The target is an ABM domain-containing protein from Mycobacteriaceae.

Target sequence: MTVTVILELRFKPDEVAAGRELMGRALQDTRAFDGNVRTDVLVDEDDEAHWLVYEIWETVEHDQAYRAFRAGEGKLTQLPPLLAAPPVKTRYVTSDI

Starting sequence of the 90-residue minibinder: DELEEAINRALDILIDYLESSGEARDFLEALENFKDENELYEKFLSLIQRALARAGMPRPTEREANAYFFYFVYGPDAHVDALRRVAARQ

Co-folded model of the target and the binder:
């Protein structure tokens, strides 16, 4: 079953451009990663520093493999210093409503 | 900045706790071999809660614990490298 992951990012105001550059490169790898169905960046229209990264994965196992990659060889060590707040990541299932 | 300083302080306390408790090797093994991030987080949460309590600090909120975890696992390697050094001595 597919899973949806939403990653909320809040950049320091003076680091938004660096965040766009870093995430632009990083998400190419994300979109190419086995089991990534789609990945979109949604930017708060009232706050360019406030993003949601919207990800759909084919299975929980594909999401897990991607996180292990980001904890290891694909680590984005430059991302945390650009953030004004810790990221919030939540995994969802689709409702039948 | 204040967020980064608070995170580094908490992670320093964690490394000291792991050295004293002898749990560094087991946690390093979990960190390097996890399949389920949620299981790794639960191990981390248990350790950071105990480390902070031993240091006389308040129990972290969920948001604080998530920040410490994110920076430890996905951020700069300073504390992971410290963990490796402590684990090698155990």
């Amino acid at each position: 079953m597919t899973v949806t992951v939403i990653l909320e990012l809040r950049f320091k105001p003076d680091e938004v451009a660096a965040g766009r550059e870093l995430m632009g490169r990083a998400l190419q790898d994300t979109r190419a990663f086995d089991g990534n169905v789609r990945t979109d960046v949604l930017v708060d229209e009232d706050d360019e520093a406030h993003w949601l990264v919207y990800e759909i994965w084919e299975t929980v196992e594909h999401d897990q493999a991607y996180r292990a990659f980001r904890a290891g060889e694909g680590k984005l060590t430059q991302l945390p210093p650009l953030l004004a707040a810790p990221p919030v990541k939540t995994r969802y299932v689709t409702s039948d409503i | 900045d204040e967020l980064e300083e608070a995170i580094n302080r908490a992670l320093d306390i964690l490394i000291d706790y792991l050295e004293s408790s002898g749990e560094a090797r087991d946690f390093l093994e979990a960190l390097e071999n996890f399949k389920d991030e949620n299981e790794l987080y639960e191990k981390f949460l248990s350790l950071i809660q105990r480390a902070l309590a031993r240091a006389g600090m308040p129990r972290p909120t969920e948001r604080e614990a998530n920040a410490y975890f994110f920076y430890f696992v996905y951020g700069p390697d300073a504390h992971v490298d410290a963990l490796r050094r402590v684990a090698a001595r155990q």

Every structure and binding outcome here is a prediction from a computed model, not a measurement.

## Trial 1: Position 57

After the substitution of M to E at position 57, the binder is predicted to bind about as before. This binder loop position makes no stable contact with the target as either methionine or glutamate, which probably explains why trading a nonpolar side chain for a charged one matters so little. The starting design remains the parent, the design on which the next substitution is made.

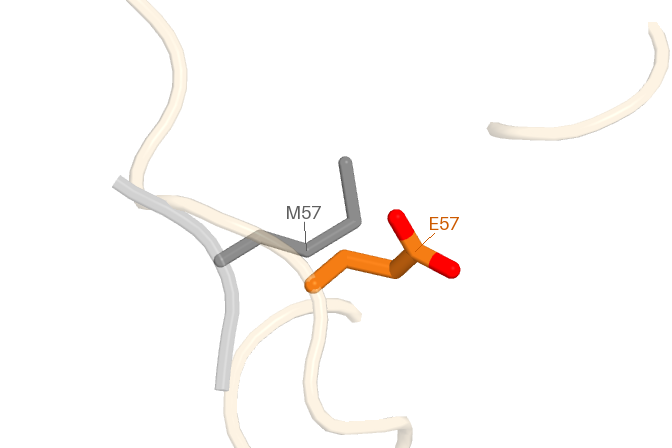
M to E at binder position 57, with the old side chain gray and the new one orange; target residues, blue in close-ups, are too distant to appear here. Dashes in these pictures mark polar contacts in a single prediction; some don't hold up in repeat predictions, and the text doesn't count them.

## Trial 2: Position 71

The predicted verdict on Y to I at position 71 in the binder is that binding worsens. In the parent, this helix 4 tyrosine rests against target P80 and hydrogen bonds to its backbone. Isoleucine keeps the nonpolar contact but has no hydroxyl to make the bond.

Elsewhere, binder F34 loses target A68 and binder V73 loses target A71, while binder K35 gains a backbone hydrogen bond to target Q64. The cost may therefore combine a missing bond with looser packing. The substitution is dropped.

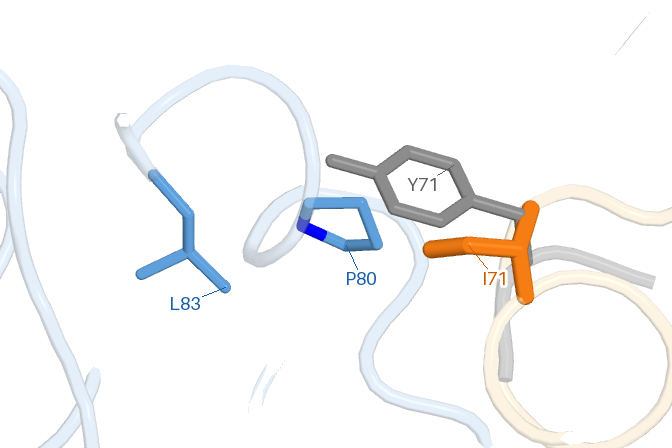
Y to I at binder position 71, with target P80 and L83.

## Trial 3: Position 37

As a result of E to Q at position 37, much of the predicted affinity toward the target is lost. Binder E37, in helix 3, forms a salt bridge with target K89. With glutamine, the binder can no longer be placed reliably on the target, so there are no new contacts to read.

Glutamine is nearly the same size as glutamate but neutral, which suggests that the negative charge is what matters here. The parent keeps E37.

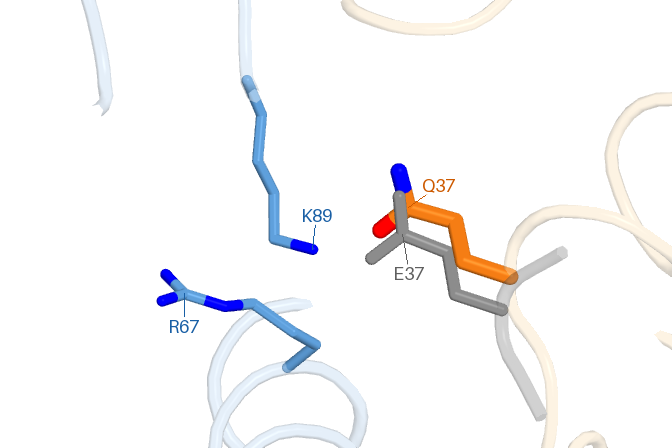
E to Q at binder position 37, with target R67 and K89.

## Trial 4: Positions 36 and 73

After D to S at position 36 and V to W at position 73, the binder is expected to bind far more loosely. In the parent, loop residue D36 only grazes target Q64, whereas V73, in helix 4, sits against target A71 and makes a backbone hydrogen bond to target K75. The variant has no dependable modeled arrangement on the target.

Tryptophan may be too bulky for the space valine fills, but the two substitutions arrive together and their effects cannot be separated. Neither is kept.

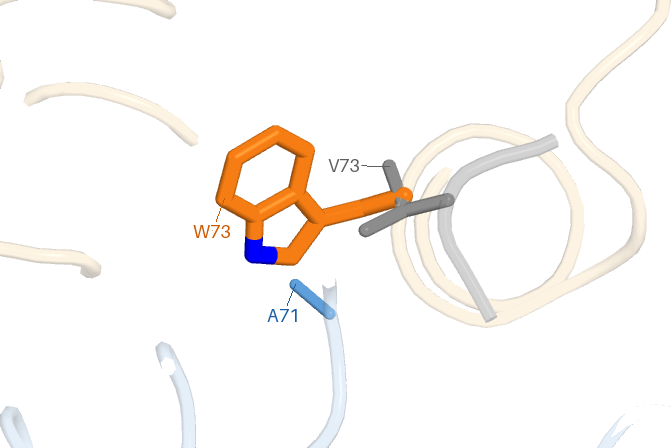
V to W at binder position 73, with target A71.

## Trial 5: Position 38

For N to D at position 38 in the binder, the computed verdict is improved binding. The asparagine, in helix 3, only brushes target R91, and the aspartate makes no stable contact in this model, so direct contacts do not explain the gain.

One possibility is longer-range attraction, since the new negative charge lies near the positive target R91. D38 is carried forward in the new parent.

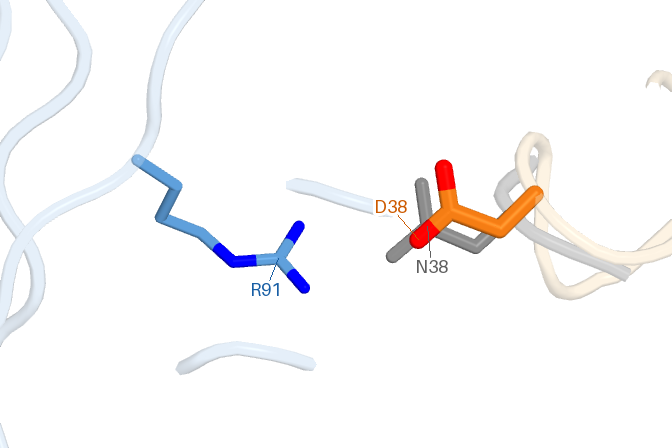
N to D at binder position 38, with target R91.

## Trial 6: Position 75

As a result of G to P at position 75, predicted affinity falls sharply. Binder G75 lies in a loop and makes a backbone hydrogen bond to target K75. Proline loses that bond and makes only glancing contact with target K75, T77 and P80.

Proline has no backbone amide hydrogen and cannot adopt many of the conformations open to glycine, and either limitation could disturb this loop. A salt bridge appears between binder D38 and target R91 but does not make up the loss. The parent keeps G75.

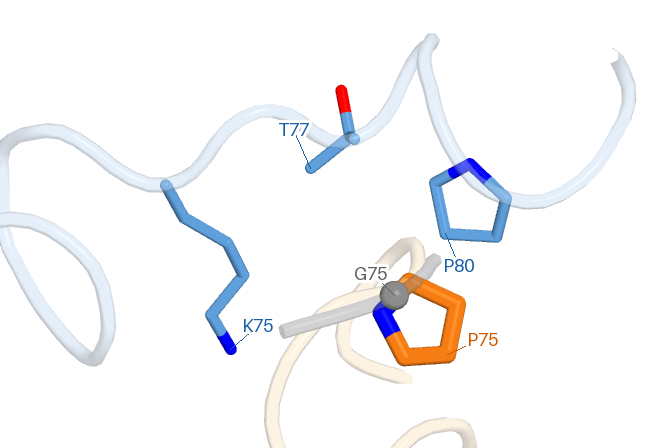
G to P at binder position 75, with target K75, T77 and P80.

## Trial 7: Position 70

After F to V at position 70, the binder is predicted to bind much more loosely. From helix 4, the phenylalanine ring spans a nonpolar patch formed by target P80, L83 and P87. Valine reaches only P87.

The probable cost is contact given up with nothing to replace it. Valine also branches close to the backbone, which tends to suit helices poorly. The substitution is dropped.

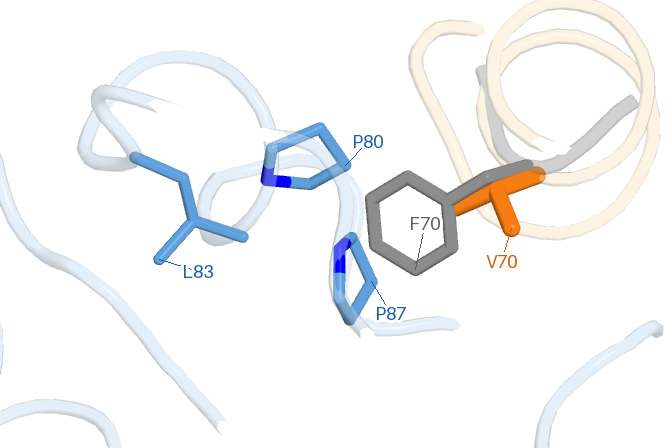
F to V at binder position 70, with target P80, L83 and P87.

## Trial 8: Positions 34 and 35

The predicted verdict on F to M at position 34 and K to Y at position 35 is that binding worsens greatly. Both sit in a binder loop. F34 covers target A68 and A71, while methionine keeps only A68. K35 scarcely meets target Q64, while Y35 makes a backbone hydrogen bond to it.

Binder L3 also gains contact with target P86, and binder D38 pairs with target R91, so added contacts do not guarantee a better prediction. Losing the flat ring over the two alanines may be the cause, although neither substitution is tested alone. Both are dropped.

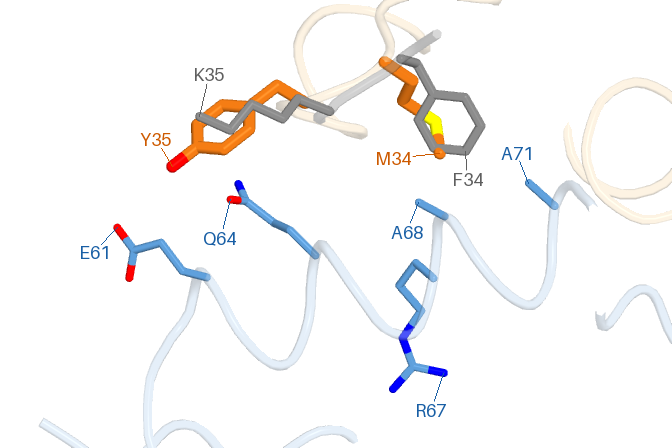
F to M at binder position 34 and K to Y at position 35, with target E61, Q64, R67, A68 and A71.

## Trial 9: Positions 67 and 78

As a result of A to G at position 67 and A to E at position 78, the binder gains predicted affinity. Its A67, in helix 4, lies against target P86, and glycine leaves only a trace of that contact. Position 78, in helix 5, has no lasting target contact before or after.

The contacts do not account for the gain. Removing a methyl group might let the helix settle differently, or the added charge might suit a site rich in lysine and arginine, but neither substitution can take the credit alone. Both enter the new parent, alongside D38.

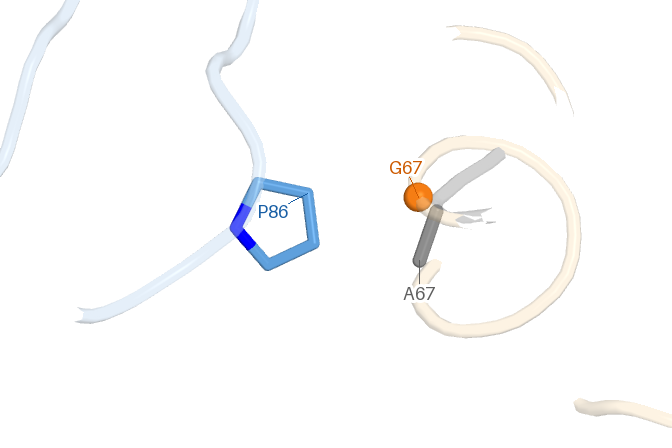
A to G at binder position 67, with target P86.

## Trial 10: Position 77

After D to Y at position 77, the binder is predicted to bind more loosely. Its D77, in helix 5, forms a salt bridge with target K75, whereas the neutral tyrosine finds no stable partner. The backbone hydrogen bond from binder G75 to the same lysine also disappears, suggesting that the salt bridge helps hold the neighboring loop against the target. The parent keeps D77.

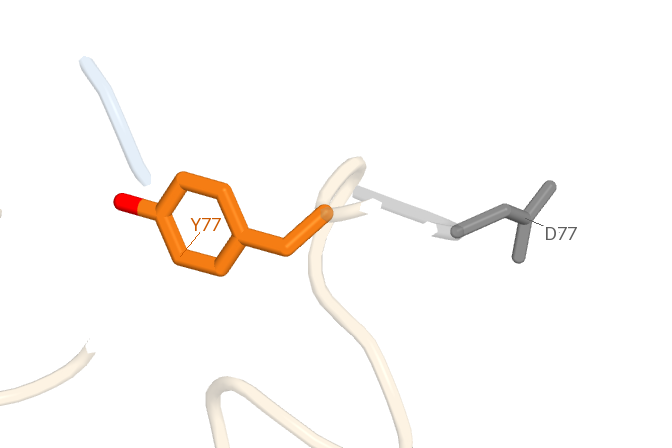
D to Y at binder position 77, with the old binder laid onto the new pose and no target residue near enough to draw.

## Trial 11: Positions 1 and 70

For D to S at position 1 together with F to V at position 70, the computed verdict is much worse binding. In the parent, D1 at the start of the chain forms a salt bridge with target K12, and F70 covers target P80, L83 and P87. The variant's placement is too uncertain to assign contacts.

Valine at position 70 is very costly by itself in trial 7, so it may well be enough to explain this result. The serine's share cannot be read from this pair. The parent is unchanged.

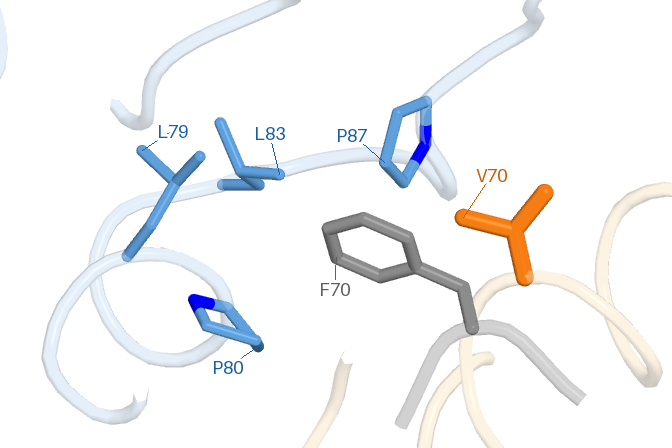
F to V at binder position 70, with target L79, P80, L83 and P87.

## Trial 12: Positions 33 and 70

As a result of N to G at position 33 and F to E at position 70, predicted affinity is essentially neither gained nor lost. Binder position 33, in helix 2, has no stable target contact in either form. E70 gives up the ring's nonpolar contacts and instead forms a salt bridge with target K89.

Other contacts shift too. Binder F34 meets target R67, binder E37 makes a backbone hydrogen bond to target Q64, and binder N66 hydrogen bonds to the backbone of target P87, while binder V73 loses target A71. Unlike valine, glutamate seems to offer something in exchange for the ring, though G33 may also contribute. Neither substitution is carried forward.

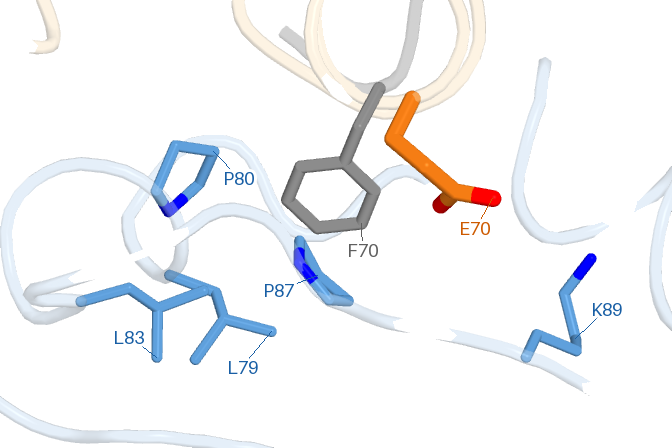
F to E at binder position 70, with target L79, P80, L83, P87 and K89.

## Trial 13: Position 70

After F to Y at position 70, the binder is expected to bind about as before. Tyrosine keeps an aromatic ring against target P80 and P87, though not L83. Binder Y71 gains contact with target P86, and binder V73 loses target A71.

A ring spanning the two prolines appears to preserve most of what phenylalanine provides, with no evident benefit from the hydroxyl. The parent keeps F70.

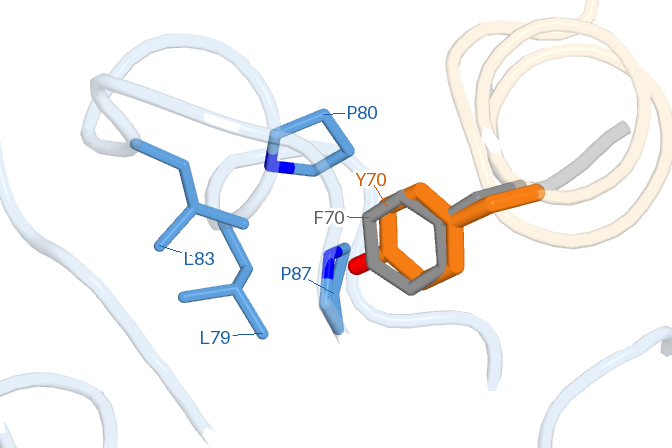
F to Y at binder position 70, with target L79, P80, L83 and P87.

## Trial 14: Position 74

The predicted verdict on Y to Q at position 74 in the binder is that binding worsens. This helix 4 tyrosine lies across target R70 and A71. Glutamine still touches R70 and adds a hydrogen bond to its backbone, but loses A71.

New contacts of binder D36 with target Q64 and binder E37 with target R67 do not restore the balance. The broad ring seems to be worth more here than an added hydrogen bond, perhaps because a polar group must shed water to make one. The substitution is dropped.

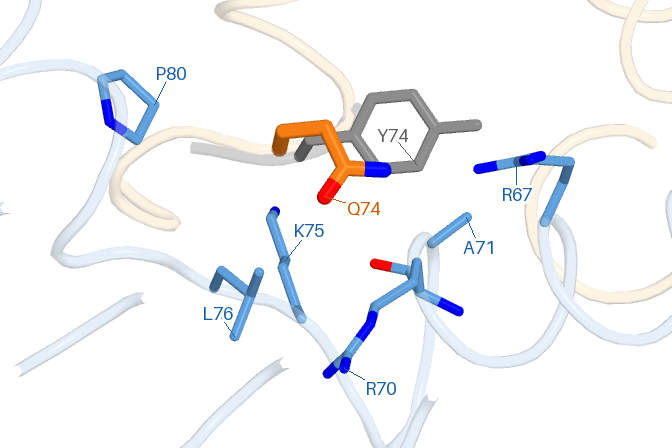
Y to Q at binder position 74, with target R67, R70, A71, K75, L76 and P80.

## Trial 15: Position 1

As a result of D to S at position 1, predicted affinity stays about level. Serine loses the salt bridge to target K12 and makes no stable contact of its own, but binder E4 pairs with that lysine instead.

A nearby acidic residue can apparently stand in for D1. This also supports valine as the main source of the loss in trial 11. The parent keeps D1.

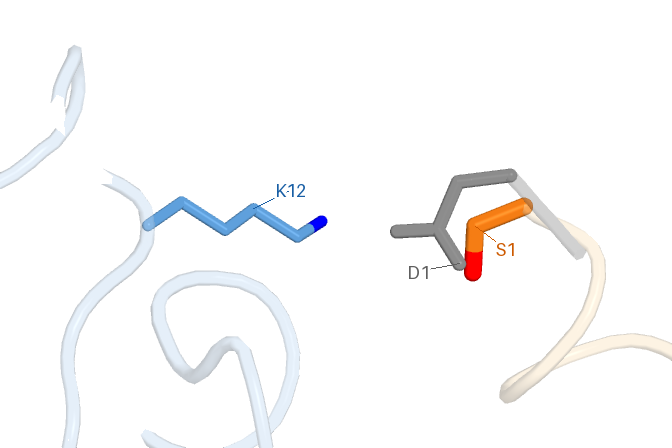
D to S at binder position 1, with target K12.

## Trial 16: Position 66

After N to F at position 66, the binder is predicted to bind much more tightly. In the parent, this helix 4 asparagine has no stable target contact. Phenylalanine lies against target P87 and K89, where a proline ring and the hydrocarbon part of a lysine offer suitable surfaces for an aromatic group.

Binder L3 also gains contact with target A84, and salt bridges form from binder E4 to target K12 and from binder R63 to target E8. Binder F70 loses target L83. The new ring plausibly fills unused space and helps seat the surrounding interface. F66 is kept.

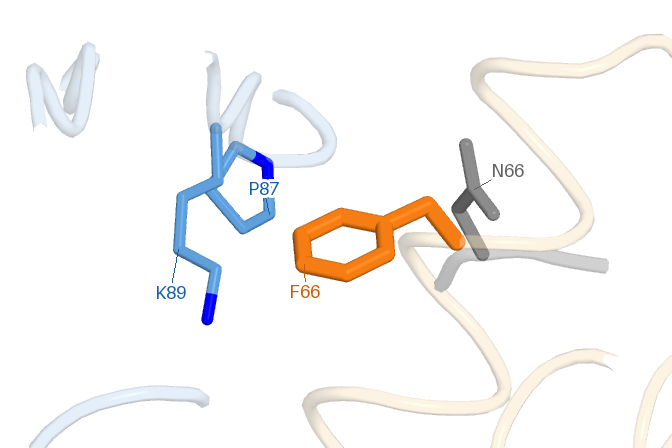
N to F at binder position 66, with target P87 and K89.

## The final design

The best design overall comes from trial 16 and carries N to D at position 38, N to F at position 66, A to G at position 67 and A to E at position 78. It is predicted to bind far better than the starting design, and its interface is modeled with confidence.

Final sequence: DELEEAINRALDILIDYLESSGEARDFLEALENFKDEDELYEKFLSLIQRALARAGMPRPTEREAFGYFFYFVYGPDEHVDALRRVAARQ

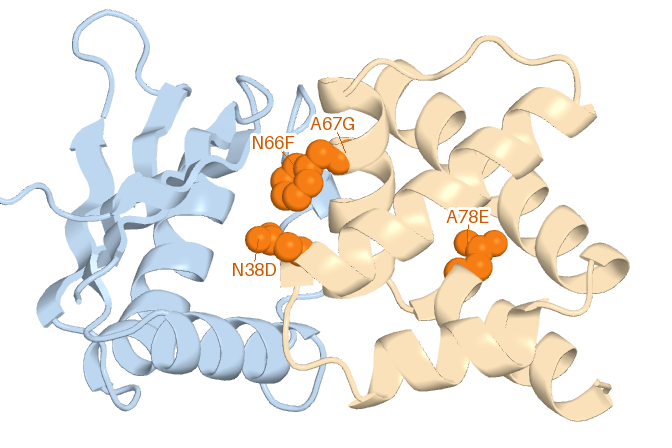
The whole final complex, with the target pale blue, the binder pale orange and the side chains that differ from the start as orange spheres.

## What this target wants from a binder

The predictions favor aromatic side chains along binder helix 4: F66 against target P87 and K89, F70 against P80 and P87, Y71 against P80 and P81, and Y74 against R70 and A71. Position 70 also accepts tyrosine, and glutamate is tolerated there alongside G33, with a salt bridge in place of the packing. Binder F34 and V73 cover the target's A68 and A71 patch and seem worth keeping, although each is changed only as part of a pair.

Around this core, the predictions favor acidic side chains facing the target's positive charges. In the final model, binder E37 pairs with target K89, D77 with target K75, and D38 with target R91, while target K12 appears to be served by either binder D1 or E4. Glycine suits the binder loop at position 75, and G67 with E78 is favored as a pair, for reasons the contacts leave open.

The predictions argue against removing the charge at binder position 37 or 77, placing proline at 75, or replacing the rings at 70, 71 and 74 with valine, isoleucine and glutamine, respectively.